Engineer: The target is a bacterial FkbM family methyltransferase, possibly a single domain of it: MEVTSIDEFLQGKEVTFIKMDIEGAELEALKGAENTIKRYKPKLAICTYHKPMDIVNIPIYLKSIVPEYNIYLRHYSYGPLDTVCYAVYE
The starting minibinder is: ELEHILYLFLPDDDDADAELRLTRDGNKIDIRASRRRDFEGKNYRVRLFAVYDLDTGDFDGRINVDEIDDDQ

Analyst: The structures and binding effects discussed here come from computation, and none is an experimental measurement.

Engineer: What do the binder mutations E40D and D58P do?

Analyst: Predicted affinity decreases, so the starting design remains the parent. Glu40 forms a salt bridge with the target's Lys31, while Asp58 rests against target Tyr76 and hydrogen-bonds to the Ser77 backbone. The variant has no reliably modelled binding position. Aspartate may be too short for the bridge, and proline may distort the strand.

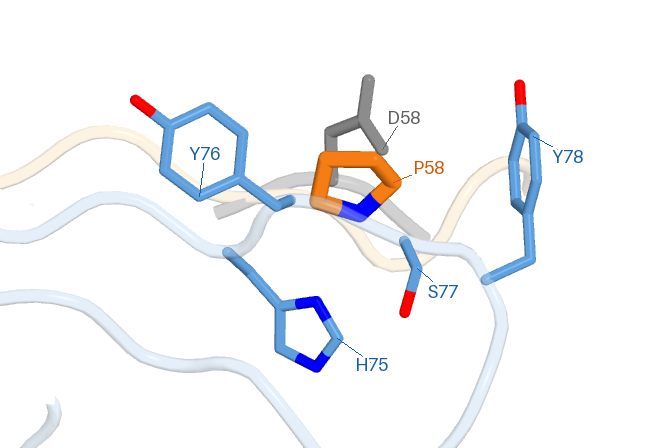
D58P near target His75, Tyr76 and Ser77, with the old side chain gray, the new one orange and target residues blue. Throughout, dashed lines are the polar contacts of just the one model drawn; the description keeps to bonds found in a majority of the models.

Engineer: How about P11R with F59L?

Analyst: Predicted affinity increases, and both carry forward. In a binder loop, Arg11 reaches the target's Pro52, where proline made no lasting contact. Leu59, in the fourth strand, keeps phenylalanine's contact with target Leu73 and its backbone hydrogen bond to His75. Binder Ile5, Phe9 and Arg35 also gain contacts, suggesting a closer overall fit.

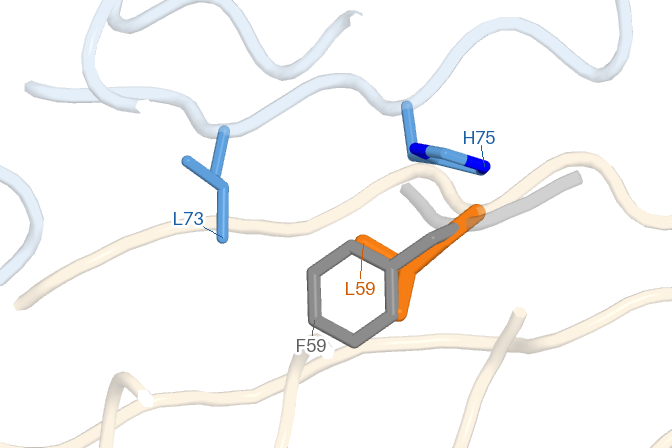
F59L beside target Leu73 and His75.

Engineer: What happens with L8N and D13A?

Analyst: The pair increases predicted affinity and joins the parent. Position 8, in the binder's helix, trades contact with target Ile55 for Pro52. Ala13 gives up aspartate's faint touch on target Met53, which binder Arg11 now reaches. Binder Val46 and Leu48 lose hydrophobic contacts, so the contacts alone do not clearly explain the gain.

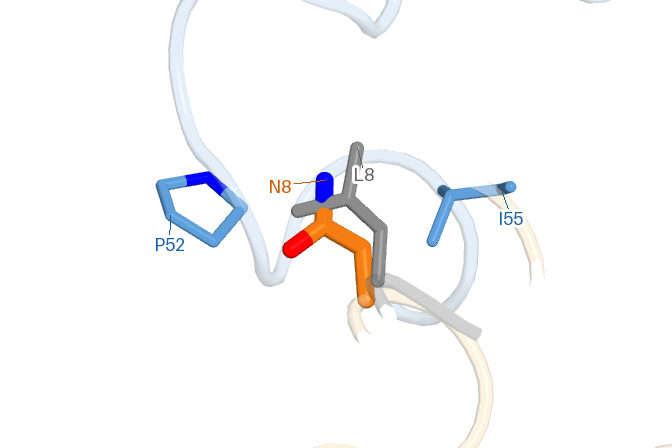
L8N with target Pro52 and Ile55.

Engineer: And N8M, F39T and I63L together?

Analyst: Predicted affinity decreases sharply, and the parent stays. Met8 still meets the target's Pro52. But Phe39, in the binder's second strand, lies against target Leu27, Asn57, Ile60 and Tyr61, whereas threonine only grazes Ile60. Leu63 keeps target Pro59 and Ile71 but loses Leu73. Stripping the aromatic ring from that largely hydrophobic patch is probably the main cost.

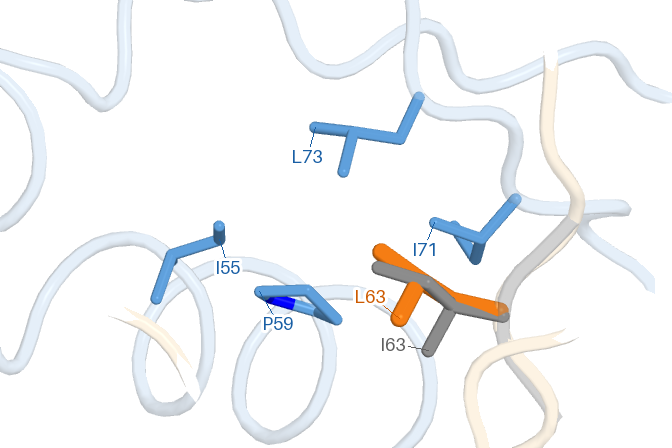
I63L among target Ile55, Pro59, Ile71 and Leu73.

Engineer: Where do I5F and R11E take us?

Analyst: To a decrease in predicted affinity, so neither is kept. Phe5, in the helix, exchanges target His75 for Ile55, Leu73 and Thr83. Glu11 holds target Pro52 but not Met53. Binder Asn8 and Leu59 also lose side-chain contacts, so the bulky ring may displace its neighbours, though the charge reversal could matter too.

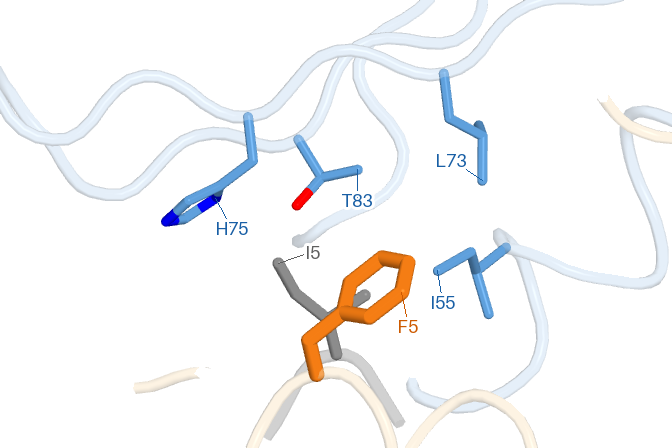
I5F amid target Ile55, Leu73, His75 and Thr83.

Engineer: What about E40W plus I63V?

Analyst: Predicted affinity decreases here too, leaving the parent in place. Trp40 lies against the target's Lys31 but cannot pair with its charge as glutamate does. Val63 keeps the backbone hydrogen bond to target Ile71, yet the shorter side chain misses Leu73. Either loss could outweigh the contacts that binder Val46 and Leu48 regain.

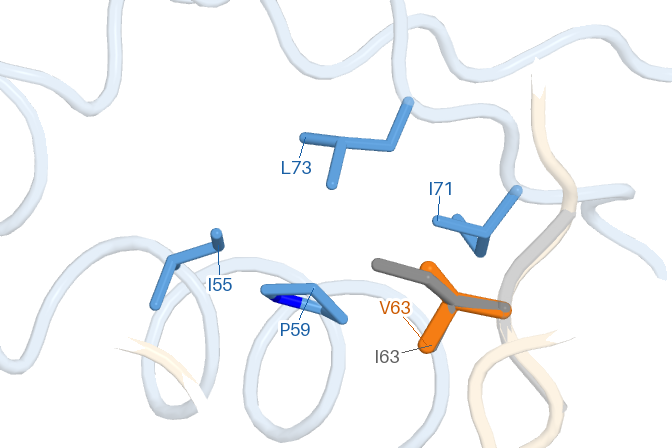
I63V with target Pro59, Ile71 and Leu73.

Engineer: How does R11Y with V65W fare?

Analyst: There is a large decrease in predicted affinity, and both are dropped. The parent's Arg11 covers target Pro52 and Met53, and its Val65 nestles against Pro59, Ile60 and Lys63 on a target helix. The variant's placement is uncertain, but tryptophan plausibly overfills the space valine occupies.

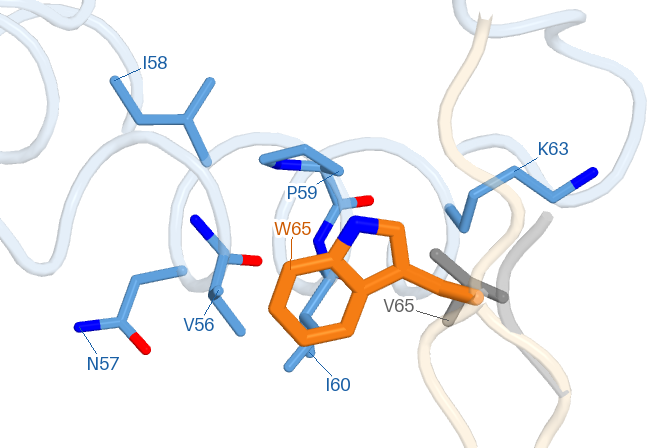
V65W overlaid on the parent's pose, near target Pro59, Ile60 and Lys63.

Engineer: What comes of E1S, Y7S and R37S?

Analyst: Predicted affinity increases, making this the new parent. Position 1 skims the target's His75 either way, and position 7 has no stable contact. Arg37, in the second strand, lies across target Met53, Val56 and Ile60 and hydrogen-bonds to Asn57, while serine only brushes that helix. Lost contacts do not explain a gain, though a long, charged side chain may be costly to confine on a hydrophobic surface.

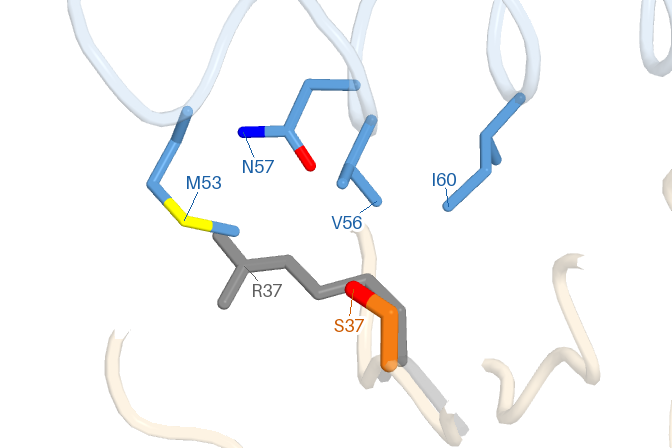
R37S facing target Met53, Val56, Asn57 and Ile60.

Engineer: And E3R with H4R?

Analyst: They increase predicted affinity and are both retained. Neither helix position touches the target consistently in this comparison, before or after. The helix becomes more positively charged, which might suit acidic target residues, but that is only an inference.

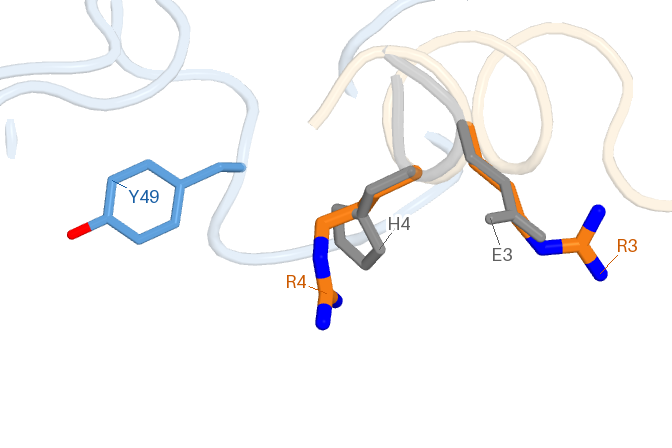
E3R and H4R near target Tyr49.

Engineer: What do E19S, T23V, D38K and N43Y give?

Analyst: An increase in predicted affinity, and the parent takes all four. These binder strand positions have no persistent target contact, so the contacts offer no explanation. Valine and tyrosine suit beta strands and may steady the fold, and the net charge again shifts toward positive.

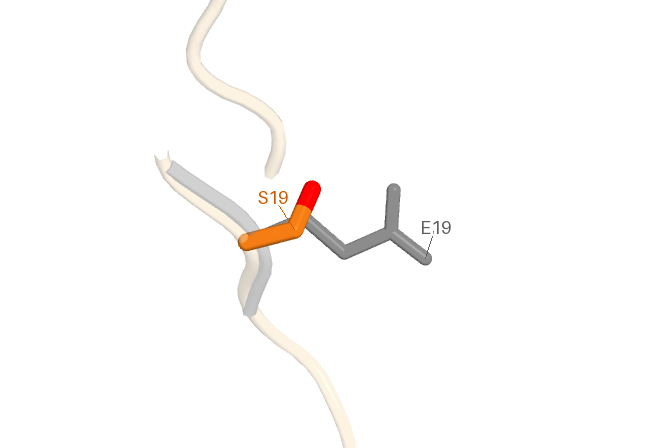
E19S, with no target residue close enough to show.

Engineer: How about F9W, R35L, E40D and R62A?

Analyst: Predicted affinity decreases steeply, so the set is discarded. Trp9 adds target Ile55 to its Val56 contact, Leu35 still meets Val56, and Ala62 still meets Tyr72, though with much less side chain. The clearest loss is the salt bridge to target Lys31, which the shorter Asp40 fails to make. Its share of the blame is not isolated.

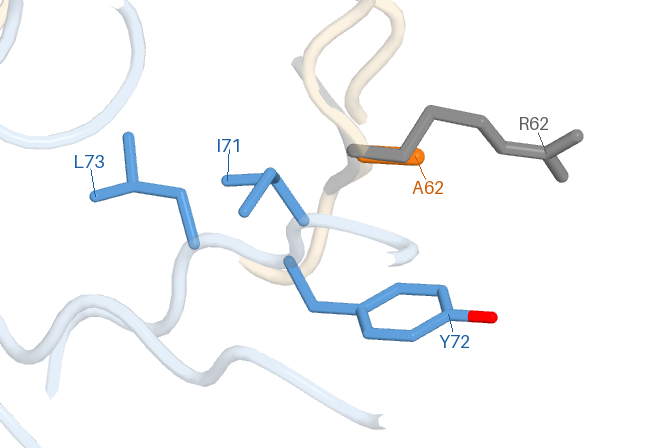
R62A beside target Ile71, Tyr72 and Leu73.

Engineer: What if E40D comes with L59H?

Analyst: The decrease in predicted affinity is again large, and the parent stands. No dependable complex emerges. Besides shortening the binder's partner for target Lys31, this variant puts a polar ring where leucine meets the target's hydrophobic Leu73. Both changes could contribute.

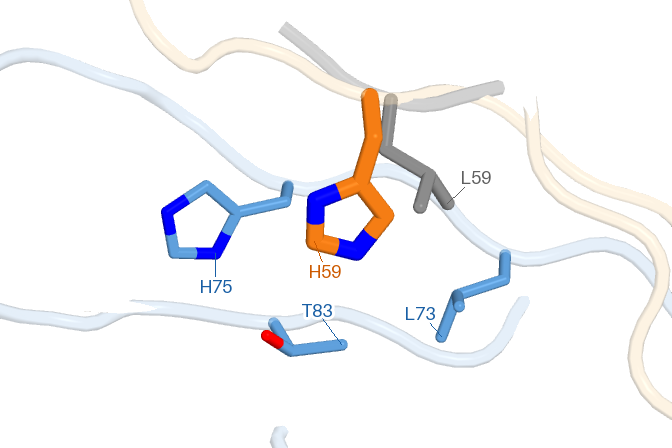
L59H near target Leu73, His75 and Thr83.

Engineer: And A18S, I31V, S37A and Y44W?

Analyst: Predicted affinity is essentially unchanged, so the parent is kept. Binder positions 18 and 31 make no regular target contact, and Ala37, like serine, only skims the target helix. Trp44, in the third strand, keeps tyrosine's contact with target Ile60 and adds Ser64. There seems to be room for a larger ring, without evident benefit.

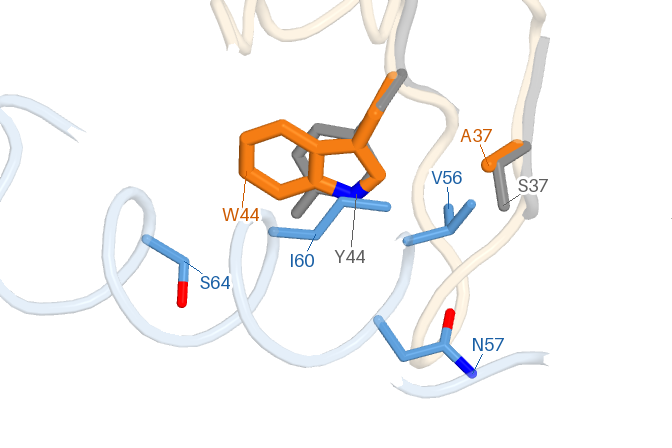
Y44W and S37A with target Val56, Asn57, Ile60 and Ser64.

Engineer: What is the effect of F9V and G61F?

Analyst: Predicted affinity decreases greatly, and neither goes forward. Val9 touches target Ile55 instead of Val56. Phe61 keeps glycine's backbone hydrogen bond to target Leu73 and adds a side-chain contact there, but binder Leu59 loses Leu73, Ile63 loses its side-chain contact with Ile71, and Arg35 loses Val56. The ring may wedge the surfaces apart, while the smaller Val9 may leave a gap.

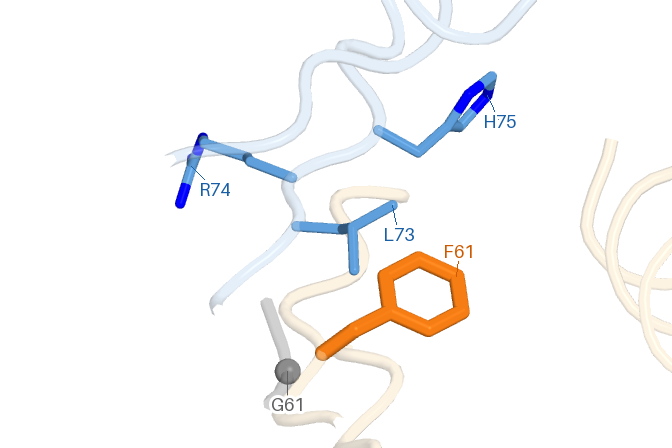
G61F against target Leu73, Arg74 and His75.

Engineer: What about F39D, E40Q, L59K and I63R?

Analyst: This brings a major decrease in predicted affinity and is set aside. The model cannot place the variant with confidence. Charges replace the hydrophobic side chains facing target Leu27, Ile60, Leu73, Pro59 and Ile71, where shedding water would probably be costly. Glutamine also removes the negative charge opposite target Lys31.

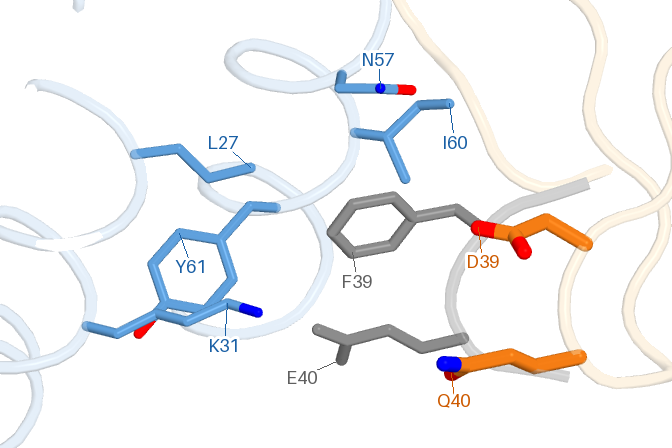
F39D and E40Q superimposed on the parent's pose, near target Leu27, Lys31, Ile60 and Tyr61.

Engineer: How do Y44A and L59F turn out?

Analyst: Predicted affinity decreases, and the parent carries on. Ala44 still touches the target's Ile60, presumably covering less of it. Phe59 preserves the contacts with target Leu73 and His75, and binder Lys42 gains Ser64. The result fits the earlier gain with F59L, but neither comparison tests position 59 alone.

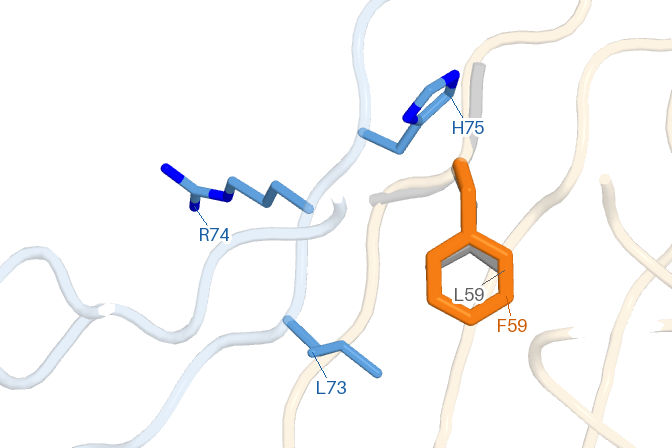
L59F alongside target Leu73, Arg74 and His75.

Engineer: And R11K, I31V, Y44W and V51I?

Analyst: Predicted affinity holds about level, so they are not adopted. Lys11 meets target Pro52 and Met53 as arginine does, suggesting that either long, basic side chain serves. Trp44 again spans target Ile60 and Ser64, and binder positions 31 and 51 form no lasting target contacts.

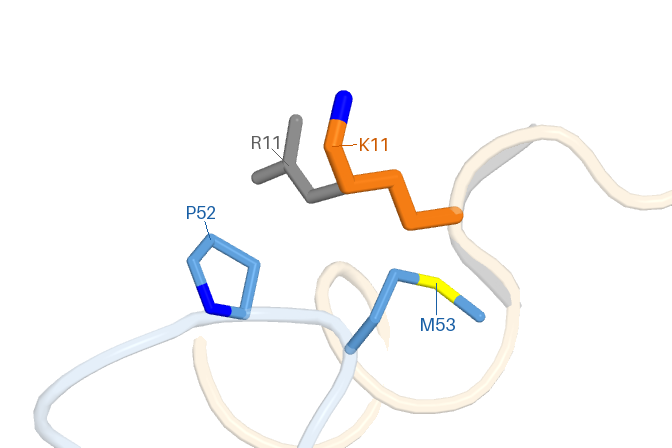
R11K next to target Pro52 and Met53.

Engineer: What do I5Y, F39Q, R62L and V65F do?

Analyst: They decrease predicted affinity substantially and are left out. In the parent, these positions meet target His75, the patch around Leu27, Tyr72 and the surface around Pro59, respectively. The variant has no trustworthy binding geometry. Crowding at 5 and 65 and losing the ring at 39 would fit earlier results, but remain inferences.

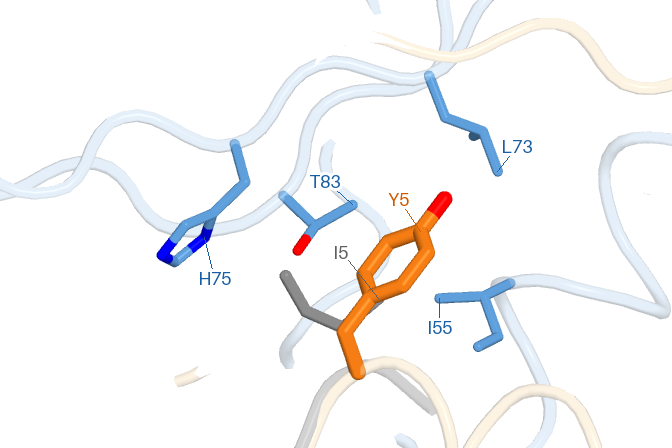
I5Y near target Ile55, Leu73, His75 and Thr83.

Engineer: Which design comes out best overall?

Analyst: The parent that took on E19S, T23V, D38K and N43Y, with predicted affinity far above the start. Its confidently modelled complex also shows a salt bridge from binder Arg4 to target Asp82, not seen when H4R was introduced.
Its sequence is: SLRRILSNFLRDADDADASLRLVRDGNKIDIRASRRSKFEGKYYRVRLFAVYDLDTGDLDGRINVDEIDDDQ

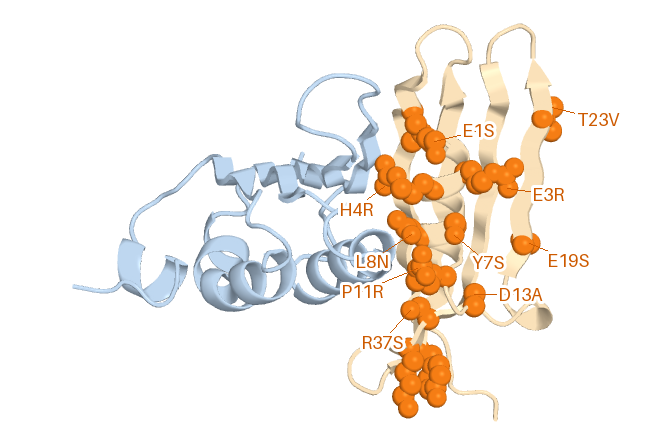
The final complex, with the target pale blue, the binder pale orange and side chains differing from the start as orange spheres.

Engineer: So what does this target want from a binder?

Analyst: The predictions favor a strand pairing with the target's backbone, through binder Leu59 to His75, Gly61 to Leu73 and Ile63 to Ile71. Binder Asp58 and Asp60 add polar contacts with target Ser77 and Arg74. The hydrophobic face calls for leucine at 59, isoleucine at 63, valine at 65, phenylalanine at 9 and 39, and an aromatic ring at 44 over target Ile60. Around it, the predictions favor glutamate at 40 for target Lys31, arginine or lysine at 11, a small residue at 37 and a more positive helix.

They disfavor bulky rings at binder positions 5, 61 and 65, proline at 58, shortening or neutralizing Glu40, and polar or charged replacements at 39, 59 and 63. Because the mutations come in groups, each single-position preference is an inference.